# Reading the interface between a nanobody and a DNA ligase

The target was a DNA ligase from an Actinomycetes bacterium, possibly just one domain of it.

Target sequence: MTEDKPAHEGEQLFTGLTFVLTGTLVDMTRADATALIEALGGKVSGSVSKKTSYVVAGAEAGSKLEKARQLGVAILTEDQFKELAKK

Starting nanobody, numbered sequentially along the chain: QVQLVESGGGLVQAGGSLRLSCAASGSIFSIELMGWYRQAPGKERELVAAIQLRRRSRYYADSVKGRFTISRDNAKNTVYLQMNSLKPEDTAVYYCAAFDWLLFRMYWGQGTQVTVSS

Predicted complex (target, then binder):
Amino acid sequence: MTEDKPAHEGEQLFTGLTFVLTGTLVDMTRADATALIEALGGKVSGSVSKKTSYVVAGAEAGSKLEKARQLGVAILTEDQFKELAKK
Amino acid sequence: QVQLVESGGGLVQAGGSLRLSCAASGSIFSIELMGWYRQAPGKERELVAAIQLRRRSRYYADSVKGRFTISRDNAKNTVYLQMNSLKPEDTAVYYCAAFDWLLFRMYWGQGTQVTVSS
């Protein structure tokens, strides 16, 4: 068994980032998207604030999308979120 | 399709140790992230530890840092969670998860119970 101890915790892709999910995603549930974001070091919040890094907007996104526009928070489509997660 | 099979759960006294295993099988070549999540009764599921297989980076929840270690057997597509200094608060069902970058899809195991008695 090979042990991989020297990995750097600070190399997680979403460290320090907070996401809000709204609407319905095509390729995964919001629960699975939350799990993925967390595994990459990010956090998911239930509400949009000025501290929110991204809003990921699926189909039929509602008031959280409008709040993001009002606060100037970056909005990602599902495809844009996928590209961000692949970096 | 990917199947994940967890093992290693059980009953242990506080201060004890357990080692969880998660064996991945099936169409696994595009699995690049695996992790452990846990859910206690009445609580939301929470991330415990994750490992990015290609980048070899690891992430731990603050509540388990220094006590839990995630590792991988490169030859067997198996991920382990070594859990030391266990506390009653660690009592939960532990789920293995794997993420397929090609299909952009999350896979889950059935879960294994860990019970830590005082």
């Amino acid at each position: 068994m090979t042990e991989d101890k020297p990995a750097h915790e600070g190399e997680q892709l979403f460290t320090g980032l907070t996401f809000v999910l709204t609407g319905t995603l095509v390729d995964m549930t919001r629960a699975d998207a939350t799990a993925l974001i967390e595994a990459l070091g990010g956090k998911v919040s239930g509400s949009v604030s000025k501290k929110t890094s991204y809003v990921v907007a699926g189909a039929e996104a509602g008031s959280k999308l409008e709040k993001a526009r009002q606060l100037g928070v970056a909005i990602l489509t599902e495809d844009q979120f996928k590209e961000l997660a692949k970096k | 399709q990917v199947q994940l099979v967890e093992s290693g759960g059980g009953l242990v006294q506080a201060g004890g140790s357990l080692r969880l295993s998660c064996a991945a099988s099936g169409s696994i070549f595009s699995i690049e992230l695996m992790g452990w999540y846990r859910q206690a009764p009445g609580k939301e599921r929470e991330l415990v530890a994750a490992i990015q297989l290609r980048r070899r980076s690891r992430y731990y929840a603050d509540s388990v840092k220094g006590r839990f270690t995630i590792s991988r057997d490169n030859a067997k597509n198996t991920v382990y969670l070594q859990m030391n200094s266990l506390k009653p608060e660690d009592t939960a069902v532990y789920y293995c998860a794997a993420f397929d970058w090609l299909l952009f899809r999350m896979y889950w195991g059935q879960g294994t119970q860990v019970t830590v008695s005082s």

All structures and binding effects described here were computed, and none should be taken as an experimental result.

## 1. S57I and R58S

In the binder's CDR2, Ser57 grazed target Glu11 and Gln12, and Arg58 grazed Gln12. Replacing them was predicted to boost binding, and this variant became the parent.

Ile57 packed against target Gly10, while the Ser58 backbone hydrogen-bonded to target His8 and Gln12. Binder Ile51 and Arg56 reached target Ala7, and Arg56 formed a backbone bond with His8. Together, the substitutions probably let CDR2 lie closer to the target's N-terminal loop.

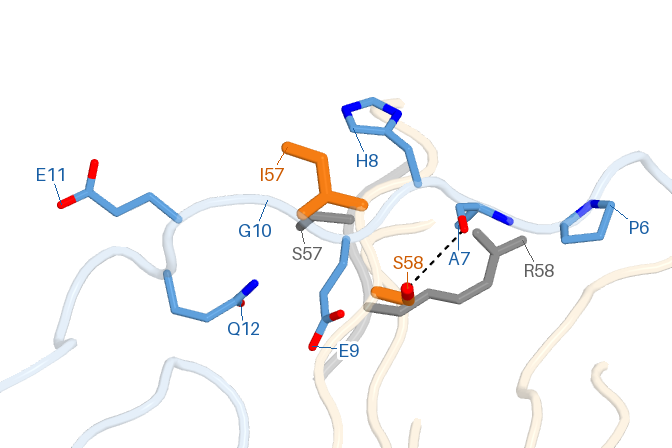
R58S and S57I beside target Pro6 to Gln12, with old side chains gray, new ones orange and target residues blue. Here and below, any dashes link polar atoms that lie close in one sampled model; the text goes by what most predictions agree on, which may be fewer bonds.

## 2. S58N, Y59N and F99E

Binder Ser58 bonded through its backbone to target His8 and Gln12, Tyr59 rested on target Gln12 and Gly41, and CDR3's Phe99 lay against target Leu36. The variant ranked far lower than the parent.

It could not be placed reliably on the target. Putting a charge beside a leucine is a plausible cause, though losing the tyrosine ring may also have mattered.

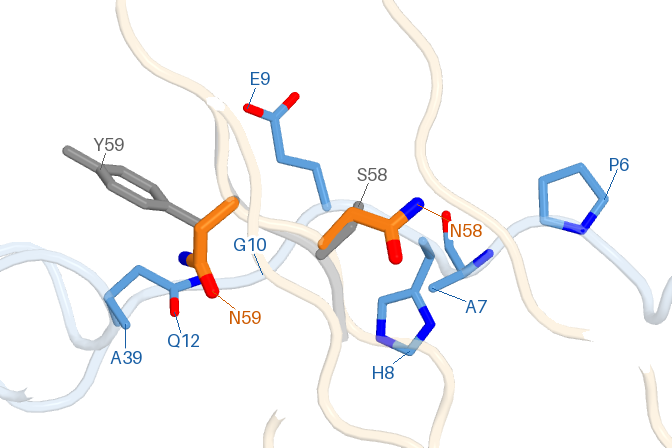
Y59N and S58N, overlaid on the parent's pose, near target His8, Gln12 and Ala39.

## 3. I57K, S58T and Y59T

These three CDR2 positions contacted target Gly10, His8, Gln12 and Gly41. Predicted binding was essentially unchanged, and the parent stayed.

Lys57 hydrogen-bonded to the target's Glu11 backbone, Thr58 packed on target Ala7, and Thr59 bonded to target Gln12 and the Ala39 backbone. New polar contacts apparently offset the lost packing.

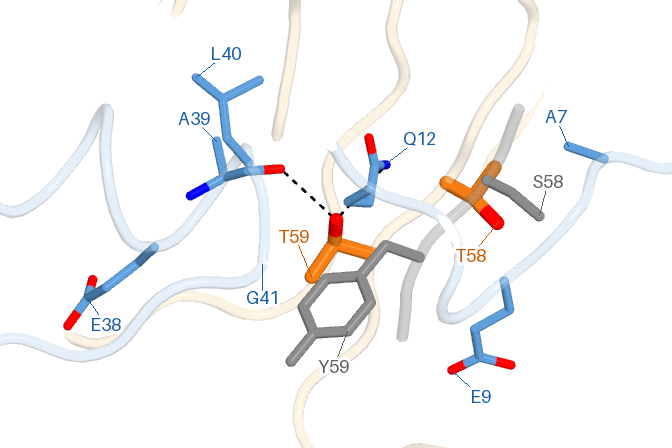
S58T and Y59T near target Ala7, Gln12 and Ala39.

## 4. A50Y, Q52R and I57T

In CDR2, Ala50 sat against target Ala39, Gln52 brushed target Gln12, and Ile57 touched target Gly10. This combination was predicted to diminish binding sharply.

Tyr50 hydrogen-bonded to target Gln12 and the Ala39 backbone, Thr57 bonded to target Glu9, and Arg52 made only glancing contacts. Meanwhile, binder Leu33 lost target Leu40, and binder Leu47 lost target Glu38. The new bonds may have come at the cost of a snug fit against the target helix.

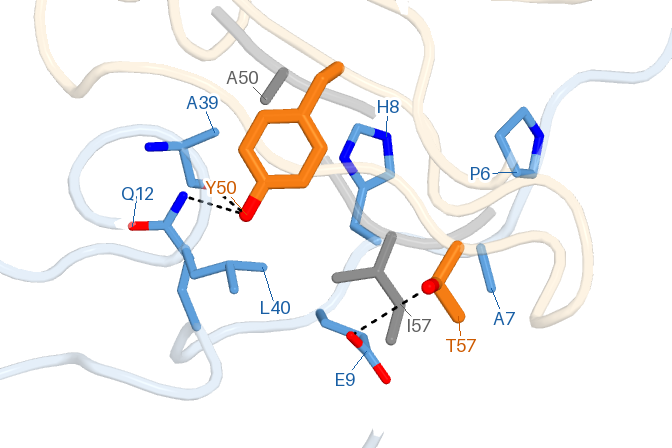
I57T and A50Y near target Glu9, Gln12 and Ala39.

## 5. S58Y and M106Y

Binder Ser58 lay along the target's N-terminal loop, while CDR3's Met106 covered target Asp32, Ala35 and Leu36. With tyrosine at both positions, the design ranked lower.

Tyr106 kept those helix contacts and added a hydrogen bond. Tyr58 reached target Pro6, but both backbone pairings between CDR2 and target His8 disappeared. The ring at 58 may have pushed the loops apart.

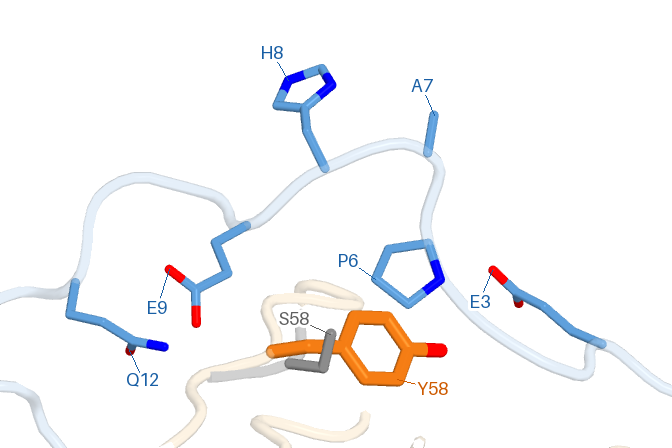
S58Y near target Pro6, His8 and Gln12.

## 6. Q52L, I57S and W101I

Binder Gln52 skimmed target Gln12, Ile57 packed on target Gly10, and CDR3's Trp101 leaned on target Ala85. The variant ranked level with the parent, which was kept.

Leu52 found target Leu40 and Ile101 found target Lys86, while Ser57 made little contact. The backbone bond from binder Arg56 shifted from target His8 to Ala7, suggesting that the target loop could settle in more than one way.

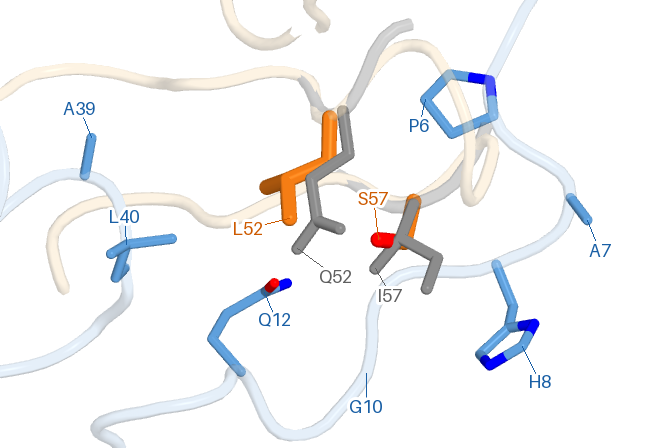
I57S and Q52L near target Gly10, Gln12 and Leu40.

## 7. L33G, S58T and F104Y

CDR1's Leu33 packed against target Ala39 and Leu40, and binder Ser58 bonded to target His8 and Gln12. CDR3's Phe104 nestled among target Met28, Leu36, Phe81, Lys82 and Ala85. The variant fell far lower in the ranking.

No dependable binding arrangement emerged. Since Thr58 had been tolerated in variant 3, the likelier causes were stripping away the leucine side chain or adding a hydroxyl to a largely nonpolar pocket.

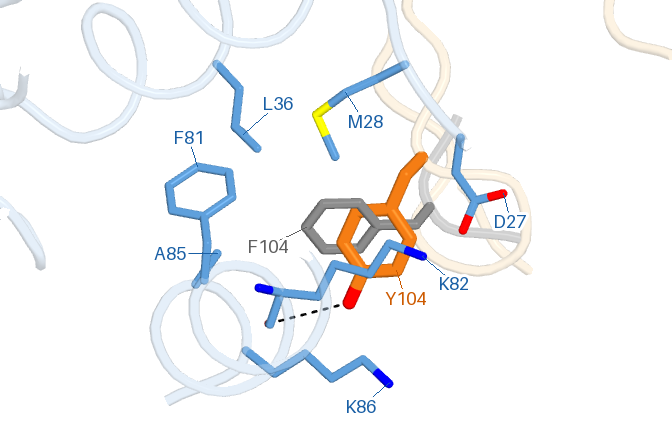
F104Y among target Met28, Leu36, Phe81, Lys82 and Ala85.

## 8. R56A, S58A and F99W

Binder Arg56 packed on target Ala7 and, like Ser58, paired with the target's His8 backbone. Binder Phe99 touched target Leu36. These substitutions were predicted to diminish binding.

Both alanines largely let go of the target loop. Trp99 spread across target Ala35, Leu36 and Ala39, but binder Phe104 lost target Phe81, and two framework contacts vanished. The larger ring may have disturbed its neighbors while CDR2 loosened.

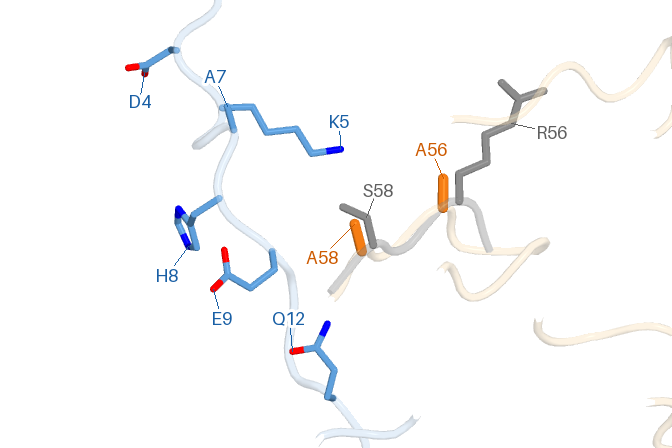
S58A and R56A near target Ala7, His8 and Gln12.

## 9. R56T, F99L and F104Y

Binder Arg56 contacted target Ala7 and His8, Phe99 met target Leu36, and Phe104 occupied the pocket around target Leu36 and Phe81. A large drop in binding was predicted.

Thr56 and Leu99 preserved their predecessors' contacts. Tyr104 hydrogen-bonded to the target's Lys82 backbone but left Leu36, Phe81 and Ala85, and binder Met106 lost target Ala35 and Leu36. The hydroxyl may have drawn CDR3 away from the nonpolar surface.

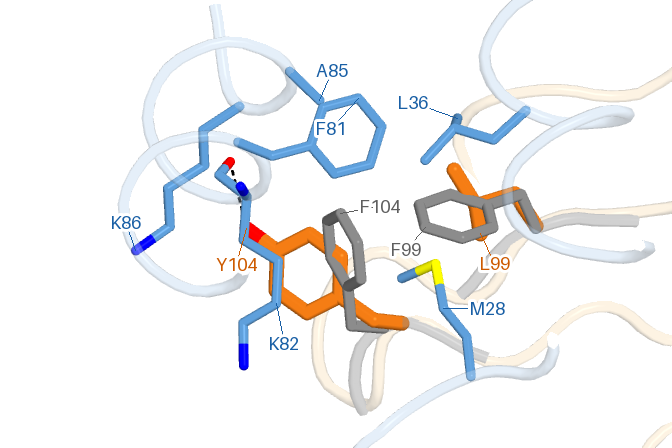
F104Y and F99L near target Met28, Leu36, Phe81 and Lys82.

## 10. W101F, F104W and R105K

Within CDR3, Trp101 touched target Ala85, Phe104 filled the neighboring pocket, and Arg105 had no stable partner. This variant ranked higher and became the new parent.

Phe101 packed on target Leu36, and Trp104 spanned target Met28, Leu36, Lys82, Ala85 and Lys86. Lys105 only grazed target Asp32, which gained a bond to the binder's Met106 backbone but lost one to Trp108. Swapping the ring sizes plausibly improved the fit between the target's helices, although no substitution was tested alone.

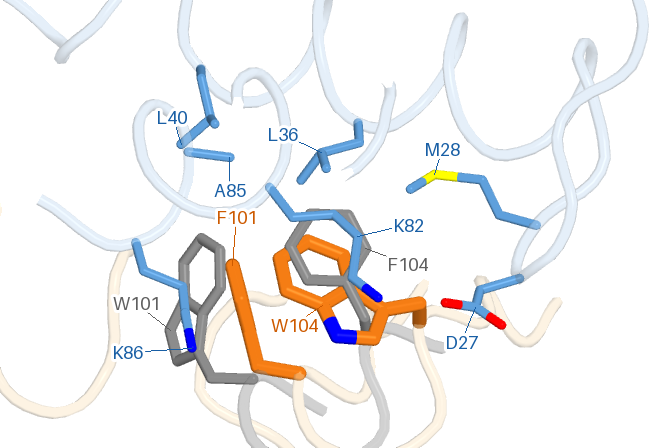
F104W and W101F near target Met28, Leu36, Lys82, Ala85 and Lys86.

## 11. R56D and F99W

Binder Arg56 still contacted target Ala7 and His8, and Phe99 still rested on target Leu36. The pair of substitutions ranked lower than the new parent.

Asp56 kept the backbone bond but lost the packing. Trp99 again covered more helix, while binder Trp104 lost target Leu36 and Met106 lost its bond to target Asp32. As in variant 8, tryptophan at 99 may have crowded the rest of CDR3.

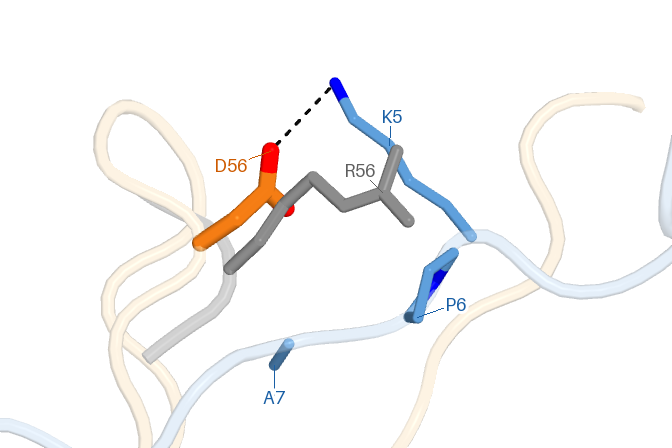
R56D beside target Lys5, Pro6 and Ala7.

## 12. L33F, F99I and K105Y

Binder Leu33 covered target Ala39 and Leu40, Phe99 touched target Leu36, and Lys105 brushed target Asp32. The changes were predicted to diminish binding greatly.

The modelled complex was too uncertain to assign contacts. Positions 33 and 99 both stayed hydrophobic, so if they were responsible, shape was probably the issue.

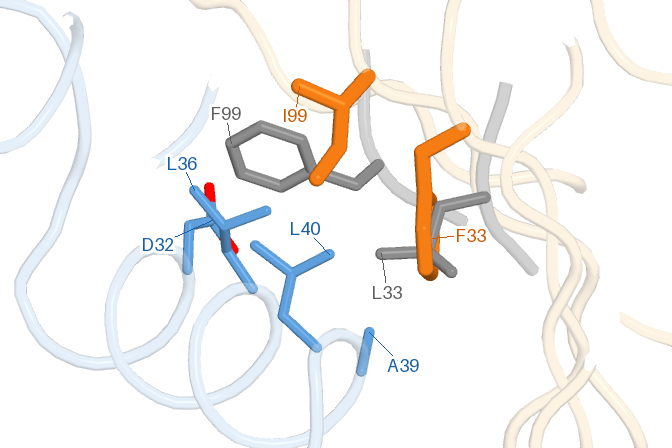
L33F and F99I near target Asp32, Leu36, Ala39 and Leu40.

## 13. R56G, I57N and Y59F

Binder Arg56 lay against target Ala7 and His8, Ile57 now only skimmed that loop, and Tyr59 packed on target Gln12 and Gly41. The ranking hardly moved, so the parent was retained.

Gly56 kept the backbone bond to target His8, Asn57 remained peripheral, and Phe59 reproduced the tyrosine's packing. Neither the arginine side chain nor the tyrosine hydroxyl seemed essential.

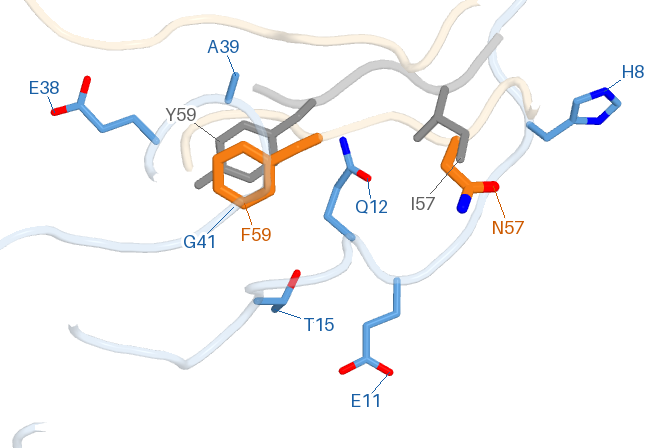
Y59F and I57N near target His8, Glu11, Gln12 and Gly41.

## 14. L33Y, R56S and F99L

Binder Leu33 and Phe99 shared the target helix bearing Leu36, Ala39 and Leu40, while Arg56 contacted target Ala7 and His8. The resulting design ranked far lower.

Tyr33 and Leu99 kept the same partners, and Ser56 kept the backbone bond. However, binder Leu47 lost target Ala39, and hydrogen bonds to target Gln12 and Asp32 disappeared. A poorer fit along the helix was possible, but the contacts did not fully explain so large a drop.

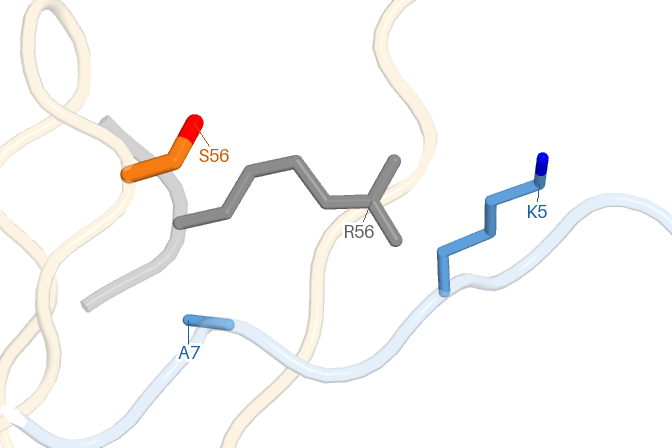
R56S beside target Lys5 and Ala7.

## 15. A50F and R56Y

Binder Ala50 touched target Ala39, and Arg56 touched target Ala7 and His8. Introducing two rings left predicted binding about the same, and the parent stayed.

Phe50 remained on target Ala39, while Tyr56 added packing and a hydrogen bond at target Lys5. Binder Trp104, Met106 and Trp108 each lost a helix contact, perhaps cancelling the gains at the loop.

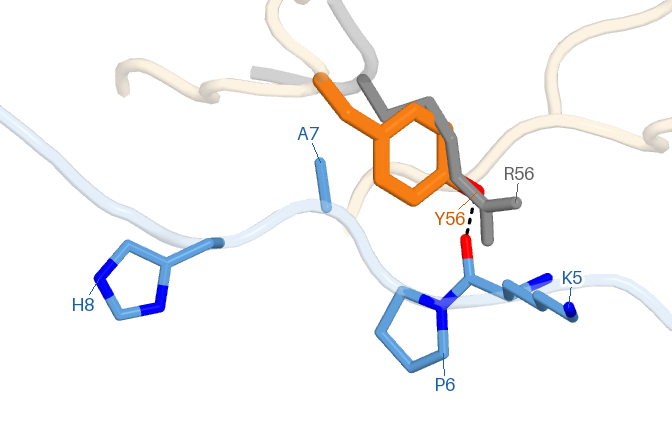
R56Y beside target Lys5, Pro6, Ala7 and His8.

## 16. Q52R, R56T and S58T

In this parent, binder Gln52 hydrogen-bonded to target Gln12, Arg56 contacted target Ala7 and His8, and Ser58 only grazed that loop. The variant was predicted to boost binding, and all three substitutions were kept.

Arg52 packed on target Gln12 and Leu40 and hydrogen-bonded to the target's Lys87 backbone. Both threonines made only light contact, while binder Ile57 gained packing on target Gln12. Arginine's reach may have helped by bridging three parts of the target, but it made no such bridge in variant 4, so any benefit probably depended on its neighbors.

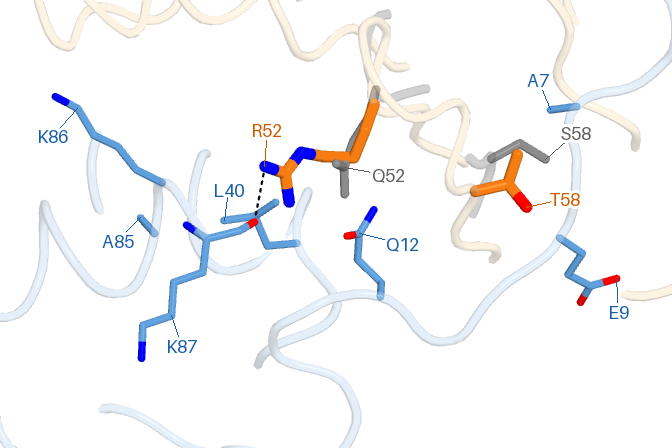
Q52R and S58T near target Gln12, Leu40 and Lys87.

## What this target wants from a binder

The best design was variant 16, which ranked far higher than the starting nanobody and had a confidently predicted interface. It carried Q52R, R56T, S57I, R58T, W101F, F104W and R105K.

Final sequence: QVQLVESGGGLVQAGGSLRLSCAASGSIFSIELMGWYRQAPGKERELVAAIRLRRTITYYADSVKGRFTISRDNAKNTVYLQMNSLKPEDTAVYYCAAFDFLLWKMYWGQGTQVTVSS

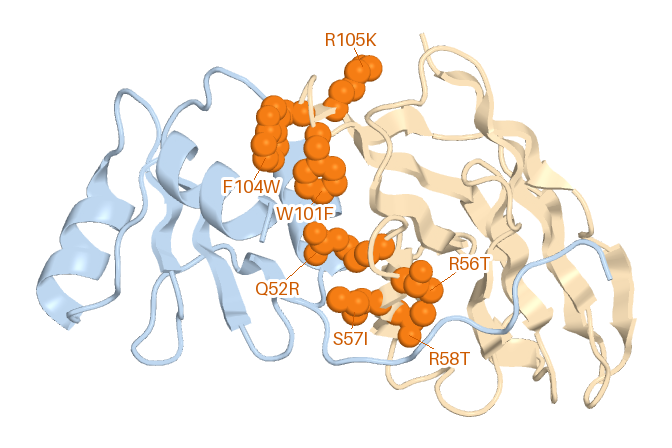
The final complex, with the target pale blue, the binder pale orange and side chains that differ from the start as orange spheres.

The predictions favored close, mostly nonpolar coverage of the target helix from Asp32 to Leu40. Binder Leu33, Leu47 and Ala50 covered target Ala39, Phe99 and Phe101 met Leu36, and Tyr37, Met106 and Trp108 covered Ala35. Binder position 104 suited a large ring without a hydroxyl, with tryptophan reaching from target Met28 to Lys86. At the edge, framework Arg19 and Arg45 formed salt bridges with target Glu3 and Glu38.

CDR2 was more forgiving. The favored combination had a long arginine at 52 reaching the target's C-terminus, isoleucine at 57 and a ring at 59 against target Gln12, and small side chains at 56 and 58.

The predictions argued against replacing binder Leu33 or Phe99 and against tyrosine at 104, since every such variant ranked lower, though always alongside other substitutions. They also gave little reason to add hydrogen bonds or bulk at the expense of packing on the helix.